Designing a minibinder against a hemerythrin-like domain protein

The starting design was a 65-residue minibinder, two helices joined by a loop, that lay against a largely helical surface of a hemerythrin-like domain-containing protein from Xanthomonadales. All structures and binding effects described here were computed, not measured.

Target sequence: MRDILATLKREHDQLRDLHRQLSATPDEQDELRKDLLNRIEAVLIPHAKWEELKFYPAFNDRANHEQQLLFAKAMQEHRVVEKAVLPDLHAADIEGRQFAGSAAVLEELIVHHAKEEETQMFTAARKMFSPQELAEMDEQYADWKDSALAGALEMHAQVKTAAKAMLRSPSSPG

Starting binder sequence: MSREERREQLLLQISIYQDQLRILRSAIAKAEENGNGPSPEDVERALRLIKKAERLIAELREKLQ

Predicted complex (target, then binder):
């Protein structure tokens, strides 16, 4: 049976692997870093936006007082990634130590966030939602990813390339 | 697709394009702050993408009406 929690966990597994690869790149591997970041965001952006718009509100609507803390914490972790870490990663020189540092922090945040969701929020959600409801959410998520969105995600890669170029020196020392 | 589902897909697309505008505008601001000038080609590419995202957002917002 389809299951949104299993789907989100599989995407967490993909993200953990991609972030490990990104953090392991040597500074001079700028094309590999670009490719990995594009692949990360192709998974992360639909995943995070759907959670914020659909899954987290549905969870919180059924949550007791303690479970509302799980919702509030997850929303703050999304905010830190979206408003601070990803923008700083995009603005950093892709060959520089600031990029490497931001990538390492991003990995730590994503791994921590995914583990907390899988161990706490998803465990609670399996008691909140019937198997049929979890299957219906998975179908809704697939519809979101099936795409009128493909153009927006493809353009996102071009935007990142252009933003990085804006921050390069015309003749870099080195 | 229901009316509400279509509206939600349009809002998701708008949100992604808004993120793209934030990325490009932040890069321009940081380039100015650092005192290093990007090439004219890089500036033109960034400005074209900003214009494209703004147009796409406007078109999507019309579909919400």
């Amino acid at each position: 049976m389809r299951d949104i929690l299993a789907t989100l966990k599989r995407e967490h597994d993909q993200l953990r692997d991609l972030h490990r690869q990104l953090s392991a790149t040597p500074d001079e591997q700028d094309e590999l870093r670009k490719d990995l970041l594009n692949r990360i965001e192709a998974v992360l952006i639909p995943h995070a936006k759907w959670e914020e718009l659909k899954f987290y509100p549905a969870f919180n609507d059924r949550a007791n007082h303690e479970q509302q803390l799980l919702f509030a914490k997850a929303m703050q972790e999304h905010r830190v990634v979206e408003k601070a870490v990803l923008p700083d990663l995009h603005a950093a020189d892709i060959e520089g130590r600031q990029f490497a540092g931001s990538a390492a922090v991003l990995e730590e945040l994503i791994v921590h966030h995914a583990k907390e969701e899988e161990t706490q929020m998803f465990t609670a959600a399996r008691k909140m939602f019937s198997p049929q409801e979890l299957a219906e959410m998975d179908e809704q998520y697939a519809d979101w990813k099936d795409s009128a969105l493909a153009g927006a995600l493809e353009m996102h890669a071009q935007v990142k390339t252009a933003a990085k170029a804006m921050l390069r020196s015309p003749s870099s020392p080195g | 697709m229901s009316r509400e589902e279509r509206r939600e897909q349009l809002l998701l697309q708008i949100s992604i394009y808004q993120d793209q505008l934030r990325i490009l505008r932040s890069a321009i601001a940081k380039a100015e702050e650092n005192g290093n000038g990007p090439s004219p080609e890089d500036v033109e590419r960034a400005l074209r993408l900003i214009k494209k995202a703004e147009r796409l957002i406007a078109e999507l917002r019309e579909k919400l009406q």

The binder's first helix supplied most of the interface. Its Glu8 and Asp19 formed salt bridges with target Lys54 and Lys49, respectively, while its Leu12, Ile16, Ile23, Leu24 and Ala27 lined a mostly nonpolar stretch. The loop and second helix covered target residues from Met155 to Met166. Below, target residues are labelled as such, and all others belong to the binder. The parent sequence means the best design at the time.

Carrying phenylalanine in place of both Ile16 and Arg22, in the first helix, the binder was predicted to bind more strongly than the starting design. Phe16 kept the contacts with target Ile45 and Ala152 and exchanged target Leu149 for His156, to which Gln20 now made a hydrogen bond. Arg22 had sat near the like charges of target Lys49 and Lys83, whereas Phe22 rested against the latter. Relief of repulsion and better packing may both have helped, and both swaps were kept.

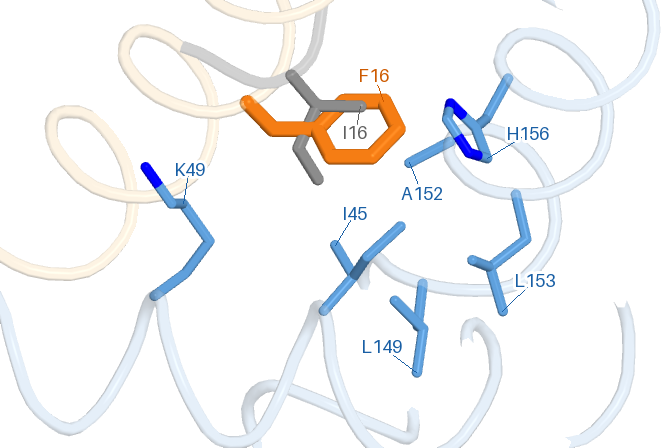
Phenylalanine (orange) in place of Ile16 (gray), with target residues including Ile45, Ala152 and His156 in blue. The close-ups each come from a single predicted structure, whose polar contacts are dashed; some don't hold up in repeat predictions, and the text doesn't count them.

For the variant with arginine in place of both Glu8 and Gln13, expected binding was weaker than the parent sequence's. Arg13 touched target Ala148 as glutamine had, but Arg8 turned the salt bridge with target Lys54 into a pairing of positive charges. Glu5 also lost a hydrogen bond to target Gln140. The charge reversal seemed the likelier cause, though it was not tested alone.

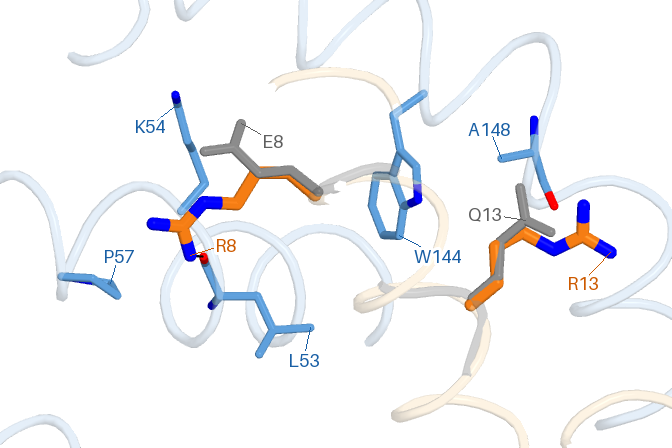
Arginine in place of Glu8 and Gln13, with target Lys54, Trp144 and Ala148.

With methionine in place of Gln13, the complex showed essentially unchanged predicted binding. Methionine retained target Ala148 and reached target Trp144, and Phe16 and Tyr17 picked up further packing. The added contacts brought no clear benefit, so glutamine stayed.

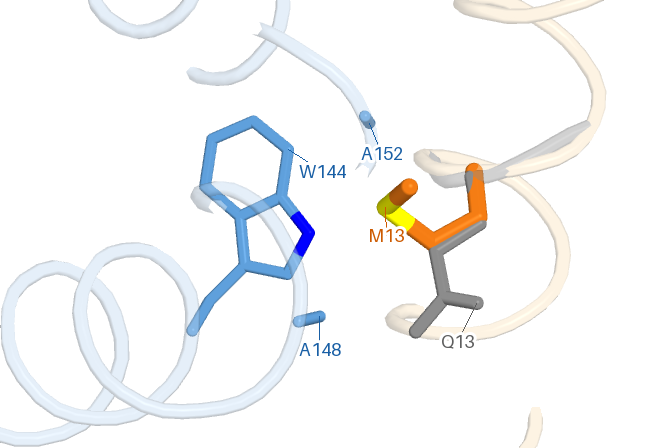
Methionine in place of Gln13, with target Trp144, Ala148 and Ala152.

Carrying methionine in place of Gln9, tryptophan in place of Ala27 and phenylalanine in place of Asp42, the binder had a far weaker predicted interaction than the parent sequence. Gln9 had lain against target Trp144, Ala27 against target Ala163 and Leu167, and Asp42, in the second helix, against target Ala165. The new binder could not be placed reliably, leaving no contacts to compare. Crowding where a small alanine had fitted was one possible cause.

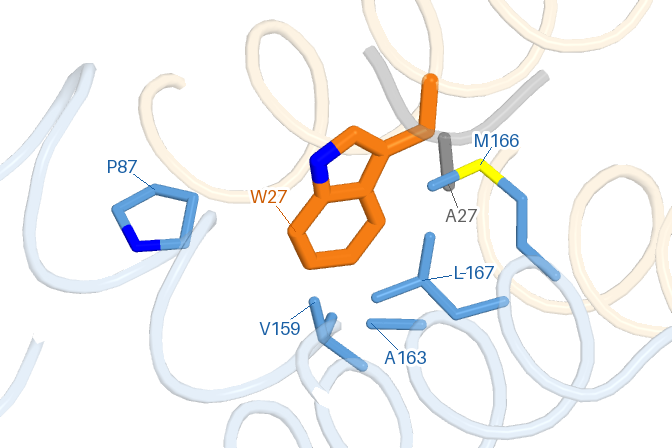
Tryptophan in place of Ala27, with target Ala163, Met166 and Leu167.

For the design with tryptophan in place of Leu12 and valine in place of Asp42, binding was expected to be far weaker than the parent sequence's. Leucine had nestled among target Lys49, Trp50, Leu53 and Trp144, but tryptophan met only target Lys49 and Leu149. Val42 kept target Ala165 and added target Met166. The losses around position 12 suggested that the large ring did not fit, although the swaps were not separated.

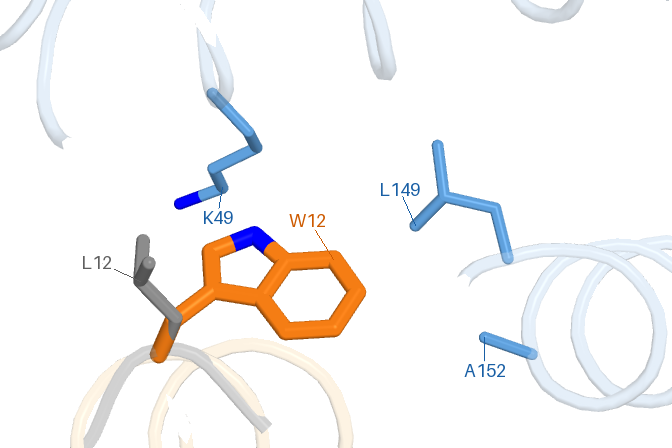
Tryptophan in place of Leu12, with the old binder laid onto the new pose beside target Lys49, Leu149 and Ala152.

Following two swaps in the second helix, histidine in place of Leu49 and valine in place of Ala53, modelled binding was severely impaired. Leu49 had covered target Gln158 and Val159, while Ala53 had only grazed target Met155. No dependable arrangement of the new complex emerged. A polar ring may have suited that patch poorly, or valine, which favors helices less than alanine does, may have disturbed the binder.

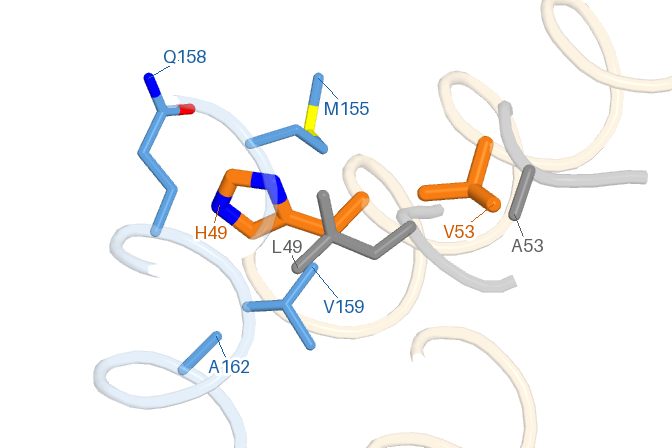
Histidine in place of Leu49 and valine in place of Ala53, with target Met155, Gln158 and Val159.

Carrying tryptophan in place of Phe22, the binder formed a stronger predicted interaction than the parent sequence. The larger ring stayed on target Lys83 and extended to target Pro87, and Ser15 gained packing against target Lys49. Aromatic faces pack well on proline rings and on the hydrocarbon part of lysine, which plausibly explained the gain. Trp22 was carried forward.

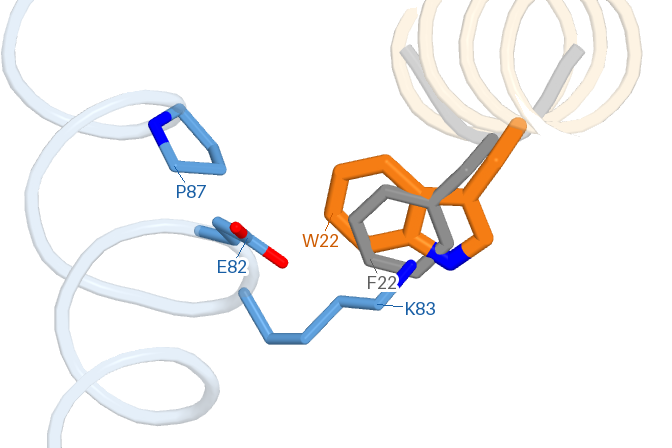
Tryptophan in place of Phe22, with target Glu82, Lys83 and Pro87.

For the variant with arginine in place of both Leu11 and Lys30 and serine in place of Ala31, all in the first helix, expected binding was stronger than the parent sequence's. Arg30 preserved lysine's contact with target Leu167 and added a salt bridge to target Asp88. Position 11 still only brushed target Leu53, and position 31 still lay on target Met166. The salt bridge was the most visible explanation, but no swap was isolated. All three were kept.

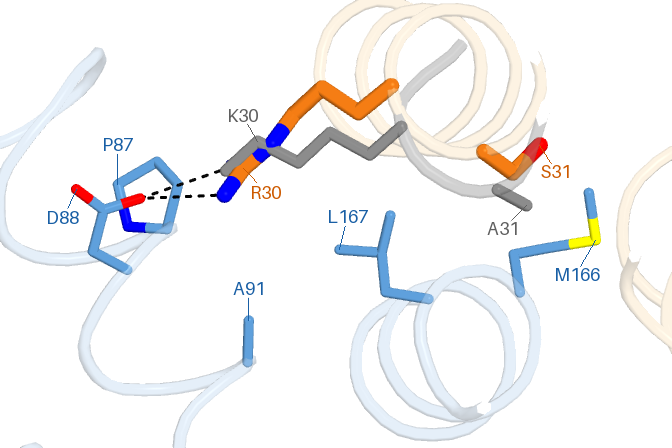
Arginine in place of Lys30 and serine in place of Ala31, with target Asp88, Met166 and Leu167.

With isoleucine in place of Gln13 and tryptophan in place of Val43, the complex showed greatly impaired predicted binding. Position 13 remained against target Ala148, but Trp43, in the second helix, found no stable partner where valine had met target Met166. Ser15 also lost contact with target Leu53, though Ser31 gained a hydrogen bond to the backbone of target Met166. Losing the compact valine may have been the larger cost.

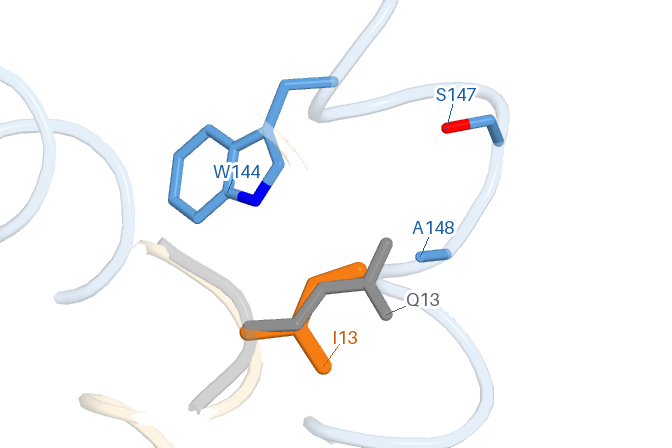
Isoleucine in place of Gln13, with target Trp144, Ser147 and Ala148.

Carrying glutamate in place of Gln9, the binder was predicted to bind far more weakly than the parent sequence. Glutamine had leaned on target Trp144, whereas glutamate made a hydrogen bond to target Ser147, and Ser15 lost its packing against target Lys49. Since the two side chains are nearly the same shape, the new negative charge was the likely problem, perhaps because target Asp143 lay nearby.

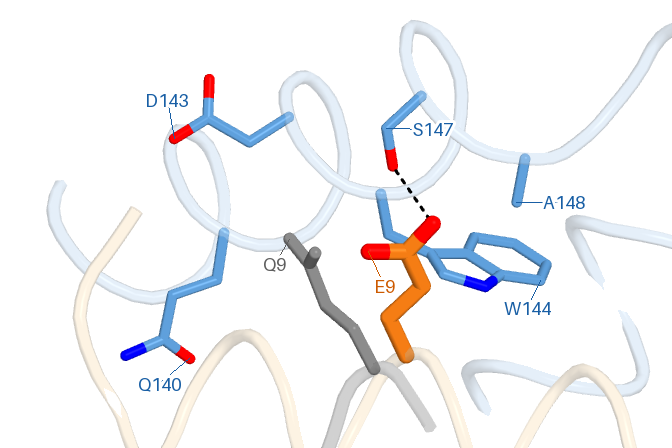
Glutamate in place of Gln9, with target Asp143, Trp144 and Ser147.

For the design with threonine in place of Asn36, in the loop, expected binding was on par with the parent sequence's. Asparagine had no consistent contact at this stage, and threonine reached target Pro170. That peripheral contact apparently added little, and the swap was not adopted.

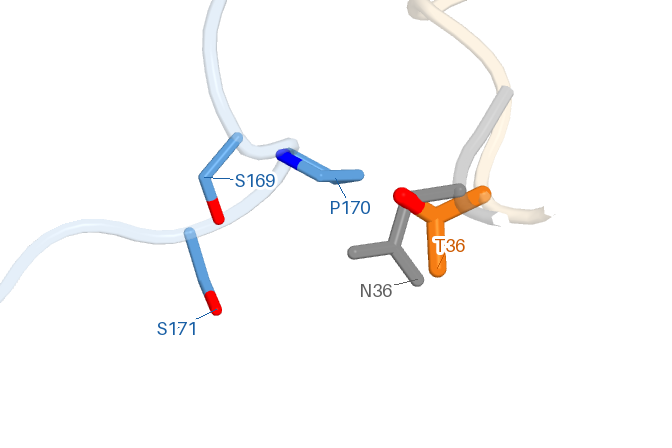
Threonine in place of Asn36, with target Ser169, Pro170 and Ser171.

Following the introduction of aspartate in place of Glu8 and phenylalanine in place of Trp22, computed binding was impaired. Asp8 maintained the salt bridge to target Lys54, but Phe22 held only target Lys83 and gave up target Pro87. This reversed a swap that had helped on its own, so the smaller ring probably accounted for the decline.

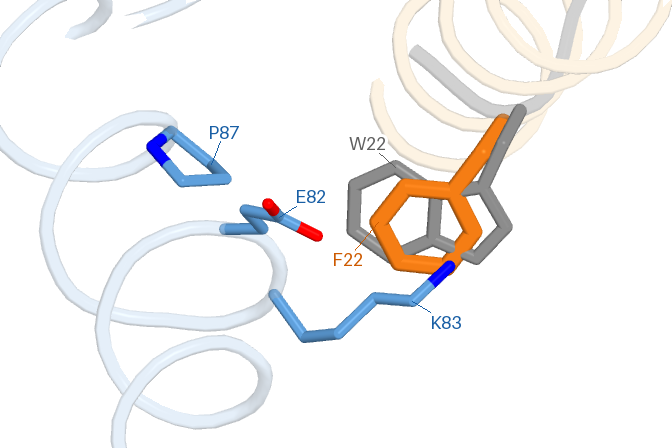
Phenylalanine in place of Trp22, with target Glu82, Lys83 and Pro87.

Carrying tryptophan in place of Tyr17 and methionine in place of Ala27, the binder had a far weaker modelled interaction than the parent sequence. Tyr17 had rested on target Met155, and Ala27 on target Ala163 and Leu167. The variant's position on the target was too uncertain to read contacts from. This had now happened with both enlargements of Ala27, suggesting limited room there, although each came with other swaps.

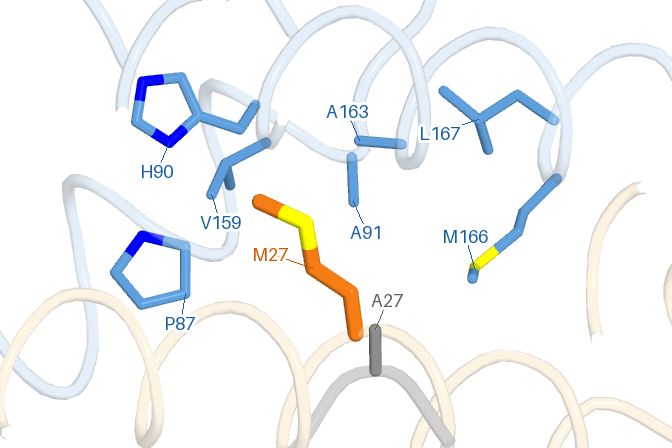
Methionine in place of Ala27, with target Pro87, Ala163 and Leu167.

For the variant with threonine in place of Glu5, near the start of the first helix, predicted binding was about level with the parent sequence's. Glutamate had packed against target Gln140 and formed a hydrogen bond with it, while threonine scarcely reached it. That bond therefore seemed dispensable, but Glu5 stayed.

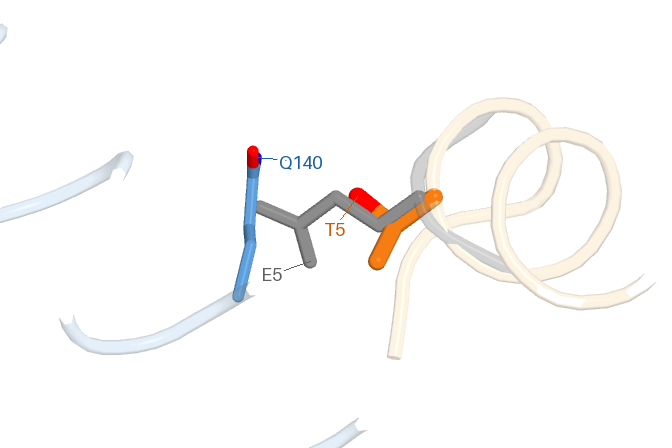
Threonine in place of Glu5, with target Gln140.

With isoleucine in place of Leu12 and aspartate in place of Gly37, the complex showed improved predicted binding. Ile12 met the same target residues as leucine: Lys49, Trp50, Leu53 and Trp144. In the loop, glycine had skimmed target Pro170, and aspartate made no lasting contact. Nearby, Ser31 gained a hydrogen bond to the backbone of target Met166, and Asn36 settled against target Leu167. A better fit at position 12 or a subtly reshaped loop could have been responsible, and the contacts did not settle which. Both swaps entered the parent sequence.

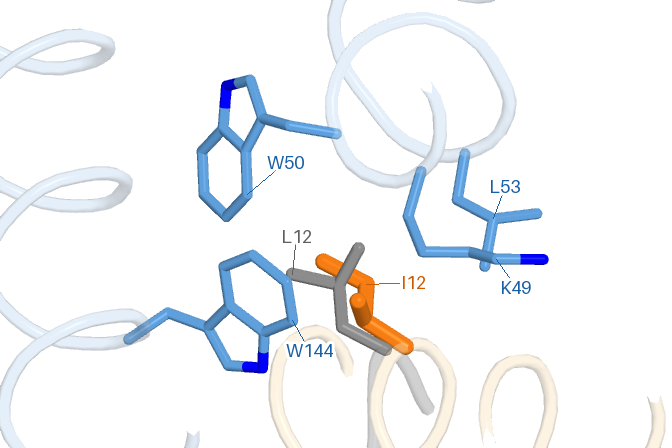
Isoleucine in place of Leu12, with target Lys49, Trp50, Leu53 and Trp144.

Carrying aspartate in place of Glu8 and valine in place of Asn36, the binder roughly matched the parent sequence in predicted strength. The shorter acid again paired with target Lys54. Asn36 had by now formed hydrogen bonds to the backbone of target Leu167 and Arg168, and valine packed against both residues instead. The exchange appeared about even, and neither swap was kept.

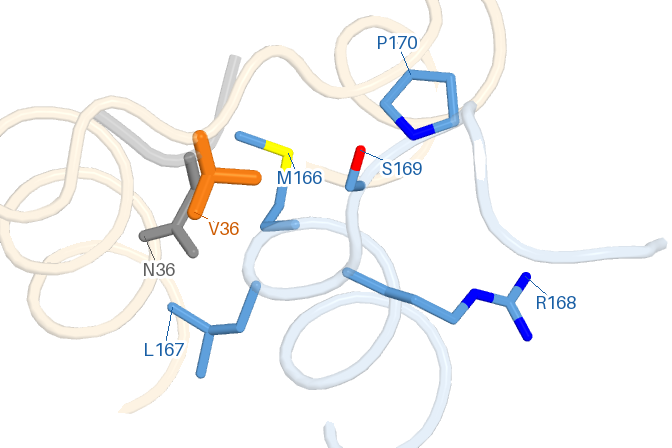
Valine in place of Asn36, with target Leu167, Arg168 and Ser169.

For the design with glutamate in place of Gln9 and valine in place of Asn36, binding was expected to be far weaker than the parent sequence's. Val36 lacked asparagine's backbone hydrogen bonds and only lightly touched target Met166, Leu167 and Arg168. Glu9, already costly alone, was the likelier cause. It remained against target Trp144 this time, which pointed to its charge more than to lost packing.

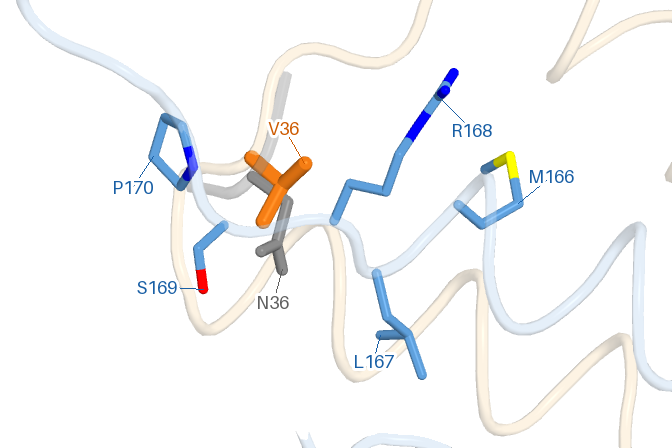
Valine in place of Asn36, with target Met166, Leu167 and Arg168.

Following the introduction of valine in place of Asn36 and alanine in place of Asp42, modelled binding was essentially unchanged. Valine again traded backbone hydrogen bonds for packing against target Leu167 and Arg168. Ala42 touched target Ala165 as aspartate had, while Ala27 lost contact with target Leu167. Neither polar side chain seemed essential, and the parent sequence stood.

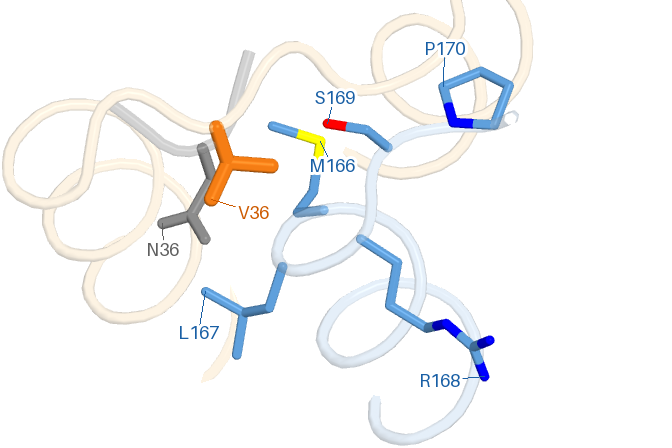
Valine in place of Asn36, with the target segment from Met166 to Pro170.

Carrying glutamate in place of Gln9 and alanine in place of Asp42, the binder formed a far weaker predicted interaction than the parent sequence. The two positions kept their respective partners, target Trp144 and Ala165. Ser15 slipped off target Leu53, and Glu5 no longer sat near the like charge of target Glu136, but these changes hardly explained so large a drop. Since Ala42 had just been tolerated, the charge at position 9 was again the probable cause.

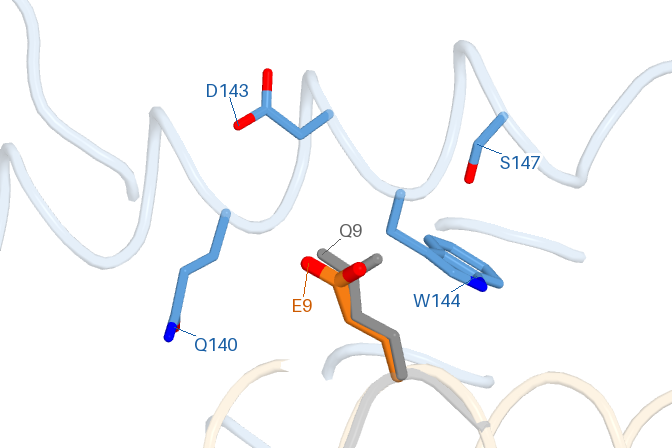
Glutamate in place of Gln9, with target Gln140, Asp143 and Trp144.

The best design overall was the one that introduced Ile12 and Asp37, having inherited Arg11, Phe16, Trp22, Arg30 and Ser31. Its interface was modelled with confidence, and its predicted binding was far stronger than the starting design's.

Final binder sequence: MSREERREQLRIQISFYQDQLWILRSAIARSEENGNDPSPEDVERALRLIKKAERLIAELREKLQ

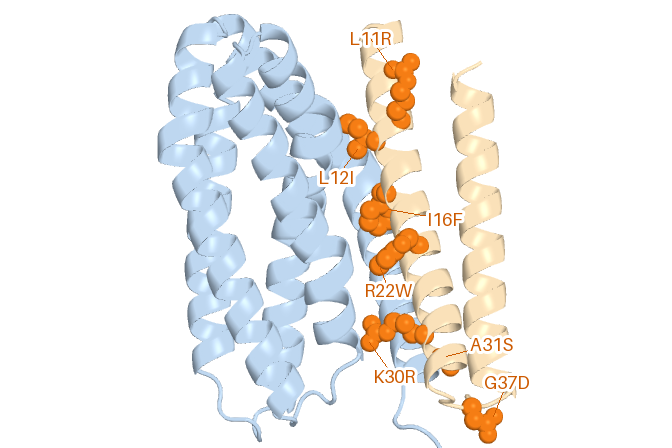
The whole final complex, with the target in pale blue, the binder in pale orange and side chains that differ from the start as orange spheres.

The predictions favored a first helix that combined well-fitted nonpolar side chains with complementary charges. The clearest single gain came from tryptophan at position 22, spanning target Lys83 and Pro87. The favored helix also placed acids at positions 8 and 19 opposite target Lys54 and Lys49, with either acid apparently serving at 8, while 19 was never varied. Isoleucine at 12 beside target Trp50 and Trp144, phenylalanine at 16 beside target Ile45 and His156, and arginine at 30 opposite target Asp88 each appeared in a favorable combination. Positions 5, 36 and 42 tolerated the modest swaps of threonine, valine and alanine, respectively.

The predictions argued most consistently for keeping neutral glutamine at position 9 and avoiding glutamate there. On the less direct evidence of combined swaps, they favored a small residue at 27 and aliphatic side chains at 43 and 49 against target Met166 and Val159, and they disfavored a positive charge at 8 and a bulky ring at 12 or 43.